The target was a PqqD family protein from Nocardioides.

Target sequence: MSWETGVIQRQPGVVEAPFDEVLVVLNEDLDYLGLDEVGQRIWEILDEPRTLDAVVGTLLDEYDVERADCERDVTAFLDALAEHKLVARA

Starting nanobody, numbered sequentially along the chain: QVQLQESGGGLEQAGDSLRLSCAASGLGRSSTSRGWFRQAPGKEREFVAYISSYNGATYYTNSVKGRFTISRDNAKNTVYLQMNSLKPEDTAVYYCARQSPYLVFFGPDGYPYWGQGTQVTVSS

Co-folded model of the target and the binder:
């Protein structure tokens, strides 16, 4: 899925369950992913709809990573979230 | 293409230590987050440990906390599993796996890249 256009937003009805240092996010079908610390930060950023550039820009400000690497990793993460019906493009 | 190669397995006695290595090749230096899984004969693969490439945070299954330590050497694109106080229950094939970025799964379904495995055998 292309995330370069539109905004990224959480799907409605997602439940969050902390489990040690991992945050588990579940859709209404109980399909789920566990998020590490950076994944949790991206999920927090998506508390409001955001463009891909906005998400990447926030991470570049907070972490010492190269833009190209960050864009690739965020895109792969969003693909996983969308596959599990946790986010969508609007 | 990502290639993962485990090494360092062997035959040990209970109480001994062993260090496993997982070297990655074929990709640039973006995310090197890696996990270790193990599979005992007749059992499914189970999560052992994970290290995040972004902040170095580590996660362990309860049965190895305090005994195993995961670490990384970014210059060598290599992740290590230091296994201390080995028990016969640790006997398994140990697999290195690379997760999609920012995710931690405690089951194998979330890991698209796997090495070939290295055997660890612990006798009582």
């Amino acid at each position: 899925m292309s995330w370069e256009t539109g905004v990224i937003q959480r799907q409605p009805g997602v439940v969050e369950a902390p489990f040690d240092e991992v945050l588990v996010v579940l859709n209404e079908d109980l399909d789920y992913l566990g998020l590490d610390e950076v994944g949790q930060r991206i999920w927090e950023i998506l508390d409001e709809p955001r463009t891909l550039d906005a998400v990447v820009g926030t991470l570049l400000d907070e972490y010492d990573v190269e833009r190209a690497d960050c864009e690739r990793d965020v895109t792969a993460f969003l693909d996983a979230l969308a596959e599990h019906k946790l986010v969508a493009r609007a | 293409q990502v290639q993962l190669q485990e090494s360092g397995g062997g035959l040990e006695q209970a109480g001994d230590s062993l260090r496993l290595s997982c070297a990655a090749s074929g990709l640039g230096r973006s995310s090197t987050s890696r996990g270790w899984f193990r599979q005992a004969p007749g059992k499914e693969r189970e999560f052992v440990a994970y290290i995040s490439s972004y902040n170095g945070a580590t996660y362990y299954t309860n049965s190895v906390k305090g005994r195993f330590t995961i670490s990384r050497d970014n210059a060598k694109n290599t992740v290590y599993l230091q296994m201390n106080s080995l028990k016969p229950e640790d006997t398994a094939v140990y697999y290195c796996a690379r997760q999609s970025p920012y995710l931690v799964f405690f089951g194998p379904d979330g890991y698209p890249y796997w090495g070939q495995g290295t055997q660890v055998t612990v006798s009582s």

All the structures and binding outcomes described here were computed, and none was measured.

The first variant carried V104Q, in the nanobody's CDR3, and the replacement was predicted to be very harmful. In the starting design, Val104 lay against the target's Val22 and Asp36, and its backbone formed a hydrogen bond with the target's Gly34, which belongs to a strand. With glutamine, the model could not place the nanobody reliably. Valine is compact and favors an extended backbone, so a longer, polar side chain may have disturbed both the packing and the pairing with that strand. Valine was retained.

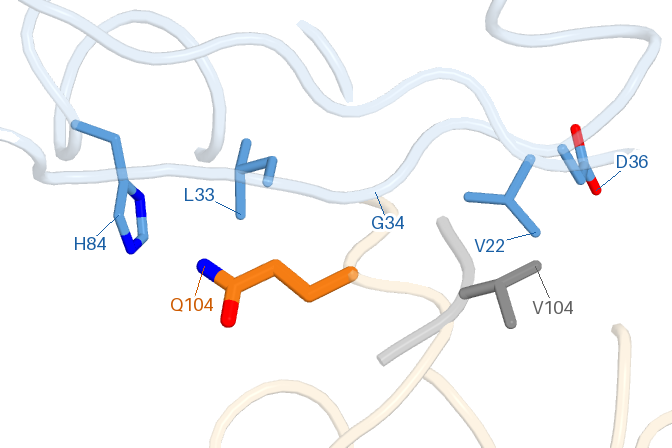
V104Q is laid onto the earlier pose near target residues Val22, Leu33, Gly34 and Asp36, with the old side chain in gray, the new one in orange and the target's residues in blue. Here and below, any dashes link polar atoms that lie close in one sampled model; only those that persist from model to model count as bonds in the text.

S52R, in CDR2, was predicted to be harmful relative to the starting design. The nanobody's Ser52 had only grazed the target's Asp36, and the arginine variant had no dependable binding arrangement. A positive charge can complement an acidic surface, but only if the side chain has room to reach its partner. Arginine may have been too large here, and the serine stayed.

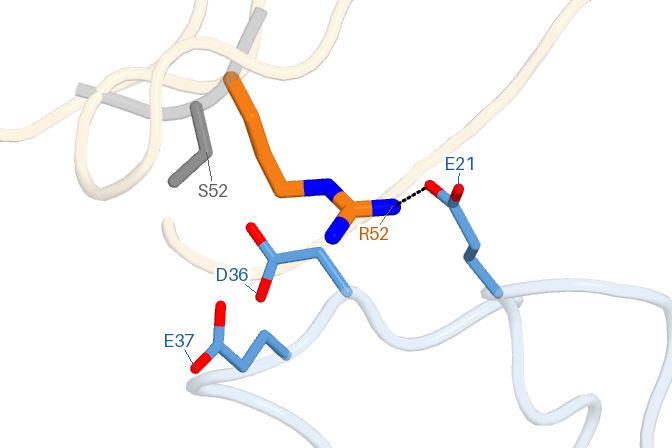
S52R is shown with the target's Glu21, Asp36 and Glu37.

The CDR3 replacement L103Y was predicted to be harmful. The nanobody's Leu103 had rested on a hydrophobic patch formed by the target's Leu33, from a strand, and Phe77, from a helix. The position of the tyrosine variant on the target was uncertain, so its contacts could not be read. A rigid ring tipped with a hydroxyl group plausibly suited the patch less well than a branched aliphatic chain. Leucine was kept.

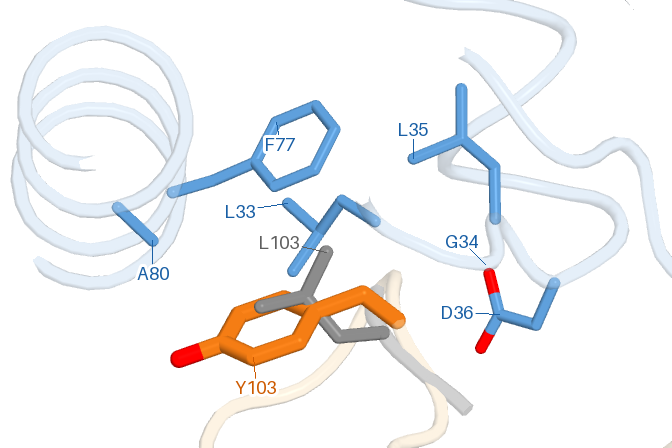
L103Y is shown among target residues including Leu33, Leu35, Phe77 and Ala80.

N55R, in CDR2, was predicted to be very helpful. The original asparagine had formed a hydrogen bond with the target's Glu37. Arginine made a salt bridge with that glutamate, donated a hydrogen bond to the backbone of the target's Glu62 and lay against its Tyr63. Nearby, the nanobody's Ser52 settled onto the target's Asp36.

Arginine's chemistry offered a likely explanation. Its long chain can rest on an aromatic ring while its charged tip serves both a carboxylate and a backbone carbonyl. This variant became the best design so far, and Arg55 was carried forward.

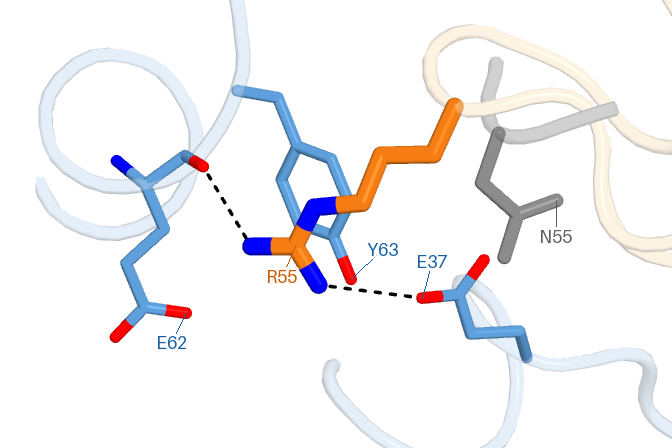
N55R is shown with the target's Glu37, Glu62 and Tyr63.

Replacing the new arginine with phenylalanine, R55F, was predicted to be harmful. The ring still touched the target's Tyr63, but it could supply neither the salt bridge to Glu37 nor the hydrogen bond to the Glu62 backbone. Elsewhere in CDR2, Tyr50 lost its hold on the target's Asp36, and Tyr54 lost its hydrogen bond to the target's Asp73. Nonpolar contact alone appeared to be a poor substitute for arginine's polar interactions, and Arg55 remained.

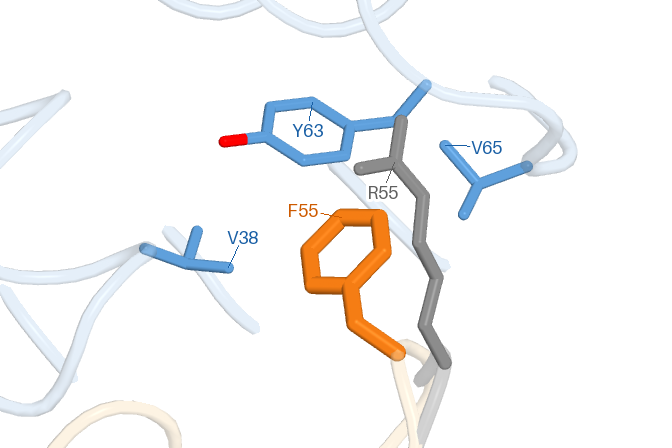
R55F is shown near the target's Val38, Tyr63 and Val65, with the old nanobody laid onto the new pose.

In CDR1, S30T was predicted to be harmful. The nanobody's Ser30 had made no consistent contact with the target. Threonine, larger by a methyl group, touched the target's Val65 and formed a hydrogen bond with its Asp69. However, the hydrogen bond between the nanobody's Tyr54 and the target's Asp73 disappeared. The new contacts may have come at the expense of a more useful one, and the replacement was not adopted.

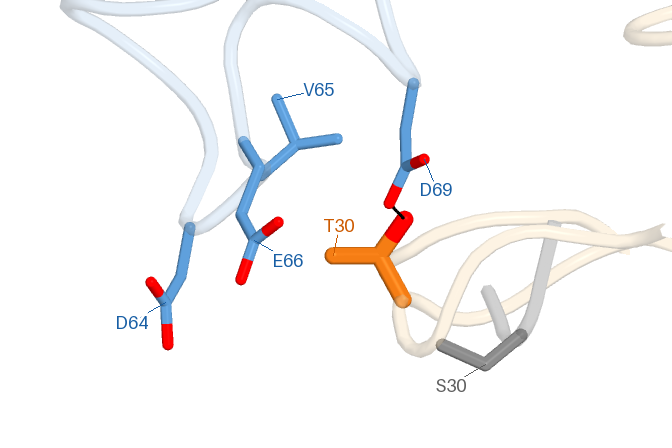
S30T is shown with the target's Asp64, Val65, Glu66 and Asp69, with the old nanobody laid onto the new pose.

Y102G removed an aromatic side chain from CDR3 and was predicted to be helpful. Tyr102 had pressed against the target's Val38, Gly39, Ile42, Asp73, Val74 and Phe77, while its backbone formed a hydrogen bond with the backbone of the target's Asp36. Glycine kept only that backbone bond. The nanobody's Val104 gained contact with the target's Leu35, and its Pro101 lost contact with the target's Ala76.

The contacts alone did not explain why giving up so much packing was favorable. The ring may have been crowded, or glycine's flexibility may have let the loop lie more comfortably along the target's strand. The N55R/Y102G variant became the best design so far.

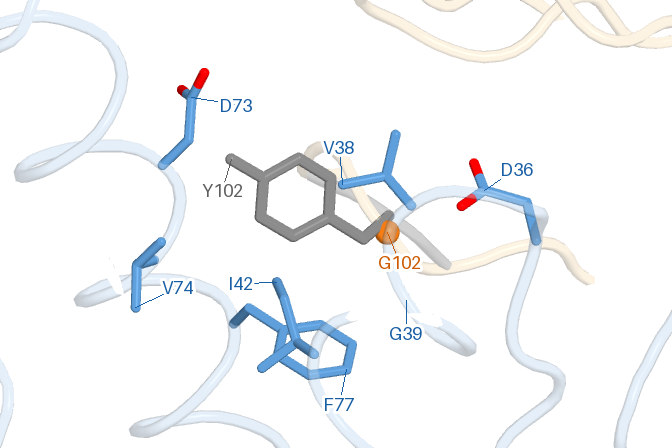
Y102G is shown with the target's Asp36, Val38, Gly39, Ile42, Asp73, Val74 and Phe77.

The model rated R29S, in CDR1, as harmful. The nanobody's Arg29 had only brushed the target's Asp69, and serine made no lasting contact at all. So small a change in contacts did not account for the outcome. Arginine may have contributed a longer-range attraction to the acidic target or helped to shape its own loop. It was left in place.

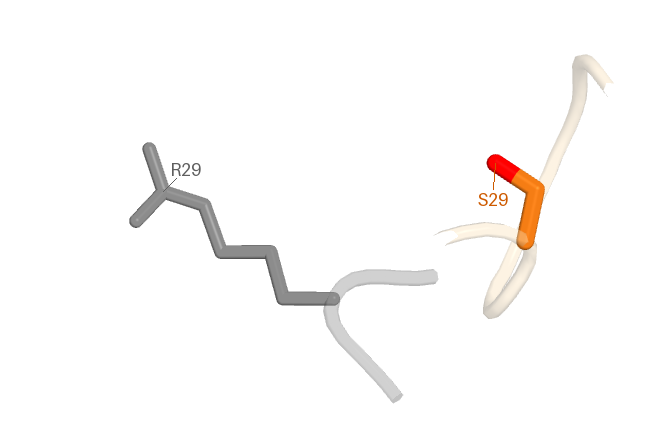
R29S is shown with the old nanobody laid onto the new pose, and no target residue is near enough to be drawn.

S52H, in CDR2, was predicted to be very harmful. Serine had sat against the target's Asp36, whereas histidine only skimmed the target's Glu21 and Val22, and the whole nanobody shifted. Its Tyr50 came away from Asp36, and its Tyr54 left the target's Val38. In the altered arrangement, the nanobody's Leu27 touched the target's Tyr63 and Cys70 and made a backbone hydrogen bond to Asp73, evidently without making up the loss. As with arginine, the result suggested that position 52 had little room for a large side chain. Ser52 was retained.

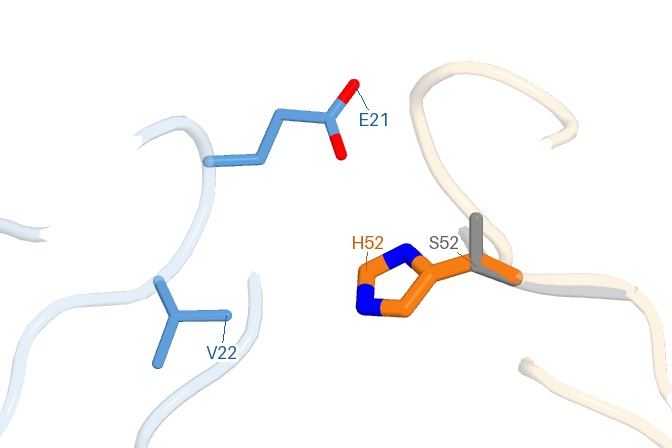
S52H is shown near the target's Glu21 and Val22, with the old nanobody laid onto the new pose.

Another CDR2 replacement, Y54L, was predicted to be very harmful. Tyr54 had spanned the target's Val38, Tyr63, Val65 and Asp73, and had formed a hydrogen bond with the aspartate. Leucine reached only Val38 and Tyr63. The nanobody's Arg55 gained contacts with the target's Glu37 but lost its bond to the Glu62 backbone. Its Tyr59 lost a hydrogen bond to the Glu37 backbone, its Val104 left the target's Leu35, and its Arg98 came close to the target's like-charged Arg72.

This site seemed to need both features of tyrosine, a broad ring for the nonpolar surface and a hydroxyl for the acid beside it. The tyrosine was kept.

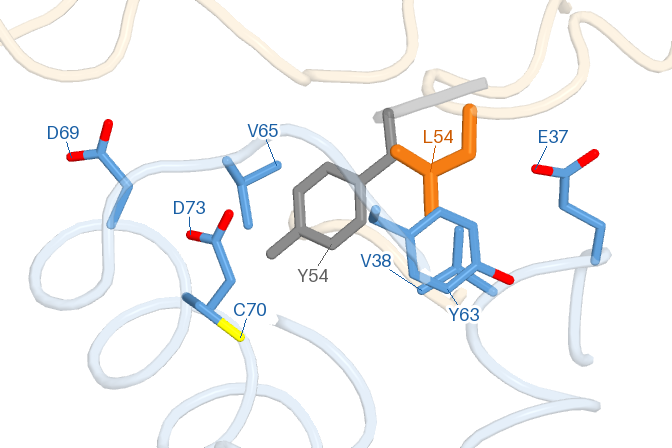
Y54L is shown among target residues including Val38, Tyr63, Val65 and Asp73.

For R55L, also in CDR2, the prediction was a harmful effect. Leucine lay against the target's Glu37 and Tyr63 but could not reproduce arginine's salt bridge or its hydrogen bond to the Glu62 backbone. The nanobody's Tyr59 also lost its bond to the Glu37 backbone. Aromatic and aliphatic replacements had now both reached Tyr63 and both fallen short, which pointed to the charged, hydrogen-bonding tip as arginine's main advantage. Arg55 stayed.

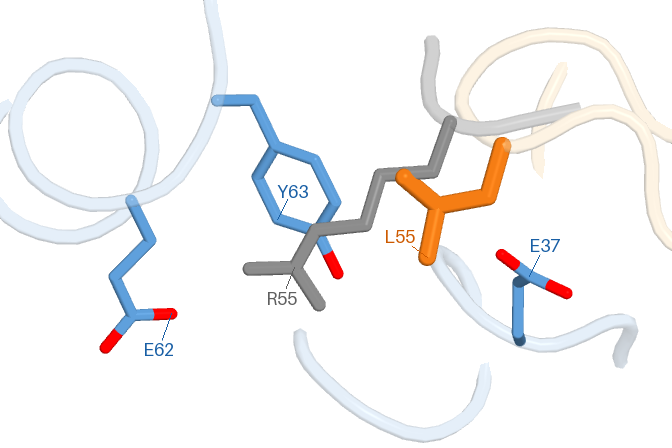
R55L is shown with the target's Glu37, Glu62 and Tyr63.

L103N, in CDR3, was predicted to be very harmful. Asparagine touched the target's Leu33 and Phe77, just as leucine had. The nanobody's Ser52 gained a hydrogen bond to the target's Glu37 and its Ser100 met the target's Ala76, but Arg55 lost both its salt bridge and its bond to the Glu62 backbone. Although asparagine resembles leucine in shape, its amide would have to shed water against a surface offering little hydrogen bonding in return. That cost probably contributed to the outcome, and leucine remained.

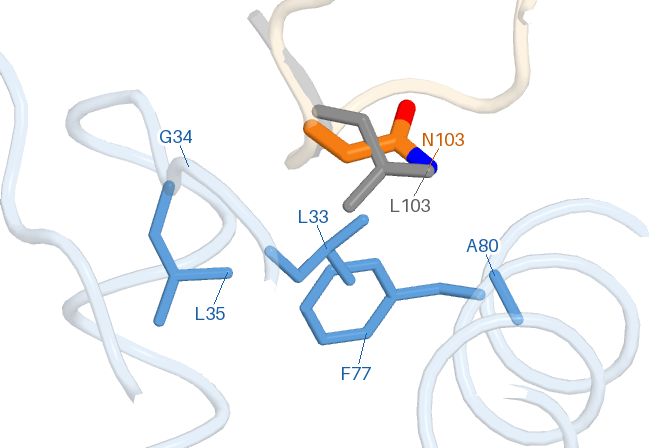
L103N is shown with the target's Leu33, Gly34, Leu35, Phe77 and Ala80.

The CDR2 replacement S53L was predicted to be harmless, leaving the design about level with the best design so far. Serine had made only glancing contact with the target's Val38, while leucine rested on the target's Asp73. The nanobody's Pro101 regained contact with the target's Ala76, but its Val104 lost Leu35 and its Arg29 approached the target's positively charged Arg72. The position seemed to have room for a larger side chain, though leucine had little to offer a carboxylate. With no clear gain, the replacement was not carried forward.

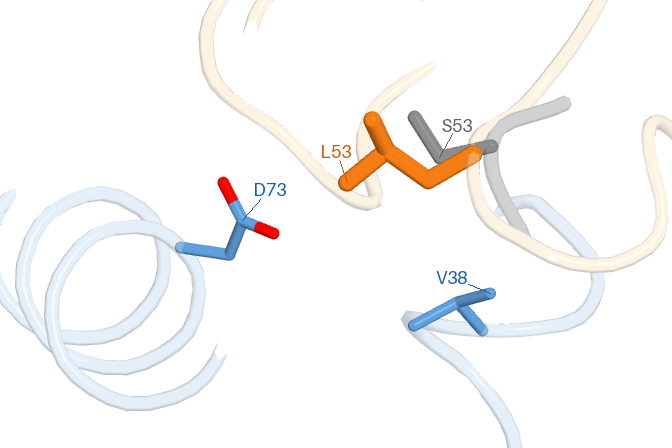
S53L is shown with the target's Val38 and Asp73.

Y50N, in CDR2, was predicted to be very harmful. Tyr50 had both leaned on the target's Asp36 and formed a hydrogen bond with it. Asparagine made no persistent contact with the target. An amide can donate a hydrogen bond to aspartate, but this side chain was presumably too short to cross the gap that tyrosine had bridged. Tyr50 was preserved.

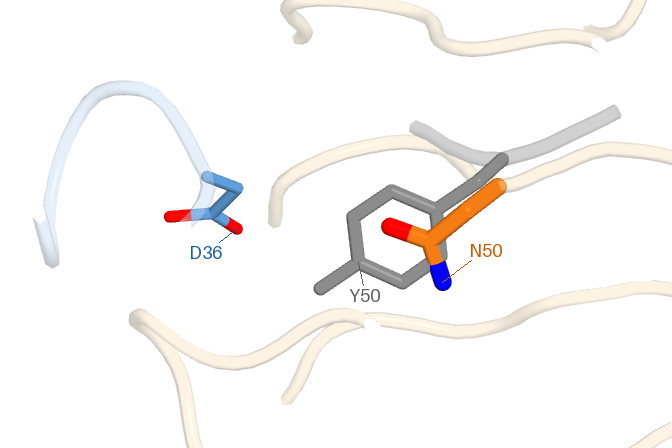
Y50N is shown with the target's Asp36.

The CDR3 variant L103H was predicted to be very harmful. Histidine kept leucine's contacts with the target's Leu33 and Phe77 and also reached its Ala80, while the neighboring Val104 of the nanobody lost contact with the target's Leu35. Tyrosine, asparagine and histidine all brought a polar group to this hydrophobic patch, and all fared worse than leucine. The character of the side chain thus appeared to matter more than how much surface it touched. Leu103 was again retained.

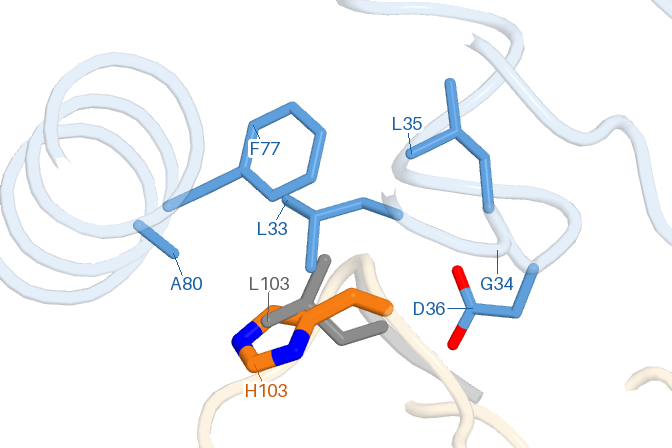
L103H is shown among target residues including Leu33, Leu35, Phe77 and Ala80.

S52R was then made in the N55R/Y102G background, where it was predicted to be very harmful. Serine had been nestled against the target's Asp36, and with arginine the model once more found no trustworthy placement for the nanobody. The same amino acid had been favorable at nearby position 55, so adding positive charge to CDR2 was not sufficient in itself. Crowding remained the simplest explanation, and Ser52 was kept.

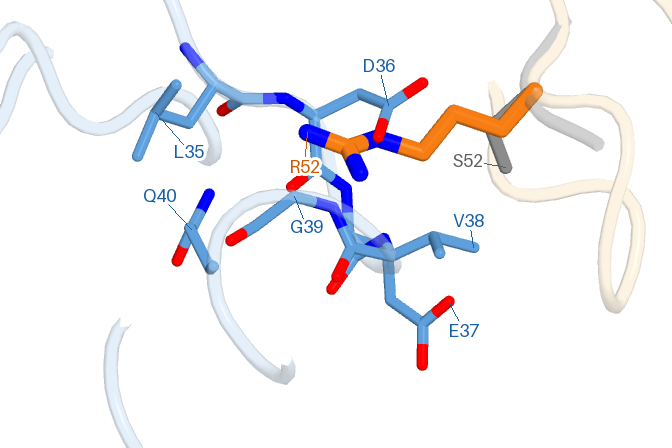
S52R is laid onto the earlier pose near target residues including Asp36, Glu37 and Val38.

P101T, in CDR3, was predicted to be harmless, with no clear change from the best design so far. Proline had rested on the target's Asp73, and threonine kept that contact while also touching the target's Val38. The loop apparently did not depend on proline's rigid ring, but the added contact brought no evident benefit. Pro101 remained.

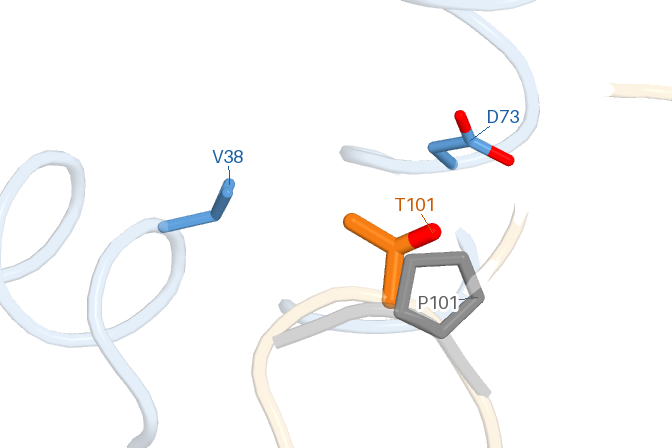
P101T is shown with the target's Val38 and Asp73.

The best design overall was N55R/Y102G. It was predicted to bind far better than the starting nanobody, and its interface was modelled with confidence.

Final sequence: QVQLQESGGGLEQAGDSLRLSCAASGLGRSSTSRGWFRQAPGKEREFVAYISSYRGATYYTNSVKGRFTISRDNAKNTVYLQMNSLKPEDTAVYYCARQSPGLVFFGPDGYPYWGQGTQVTVSS

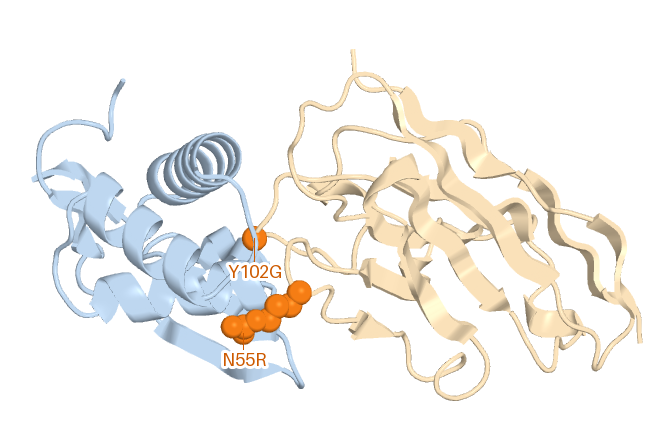
The whole final complex is shown with the target in pale blue, the nanobody in pale orange and the side chains that differ from the start as orange spheres.

Against this target, the predictions favored a CDR3 that paired its backbone with the target's Gly34 and Asp36, through nanobody positions 104 and 102. Glycine was preferred to tyrosine at 102. The next positions suited aliphatic side chains, with Leu103 on the target's Leu33 and Phe77, and Val104 on its Val22, Leu35 and Asp36. The nanobody's Phe105, Phe106 and Tyr59 extended the contact over the target's Leu33 and Val22, although they were never varied.

In CDR2, the predictions favored side chains with the reach and polarity to engage the target's acids: Tyr50 for Asp36, Tyr54 for Asp73 and the nonpolar surface beside it, and Arg55 for Glu37, the Glu62 backbone and Tyr63. A small serine suited position 52, and CDR1 did better with its original Arg29 and Ser30. Positions 53 and 101 each tolerated the replacement tried, without gain. The changes to avoid, by these predictions, were bulk at 52, shorter side chains at 50 and 54, purely hydrophobic residues at 55, and polar groups at 103 or 104.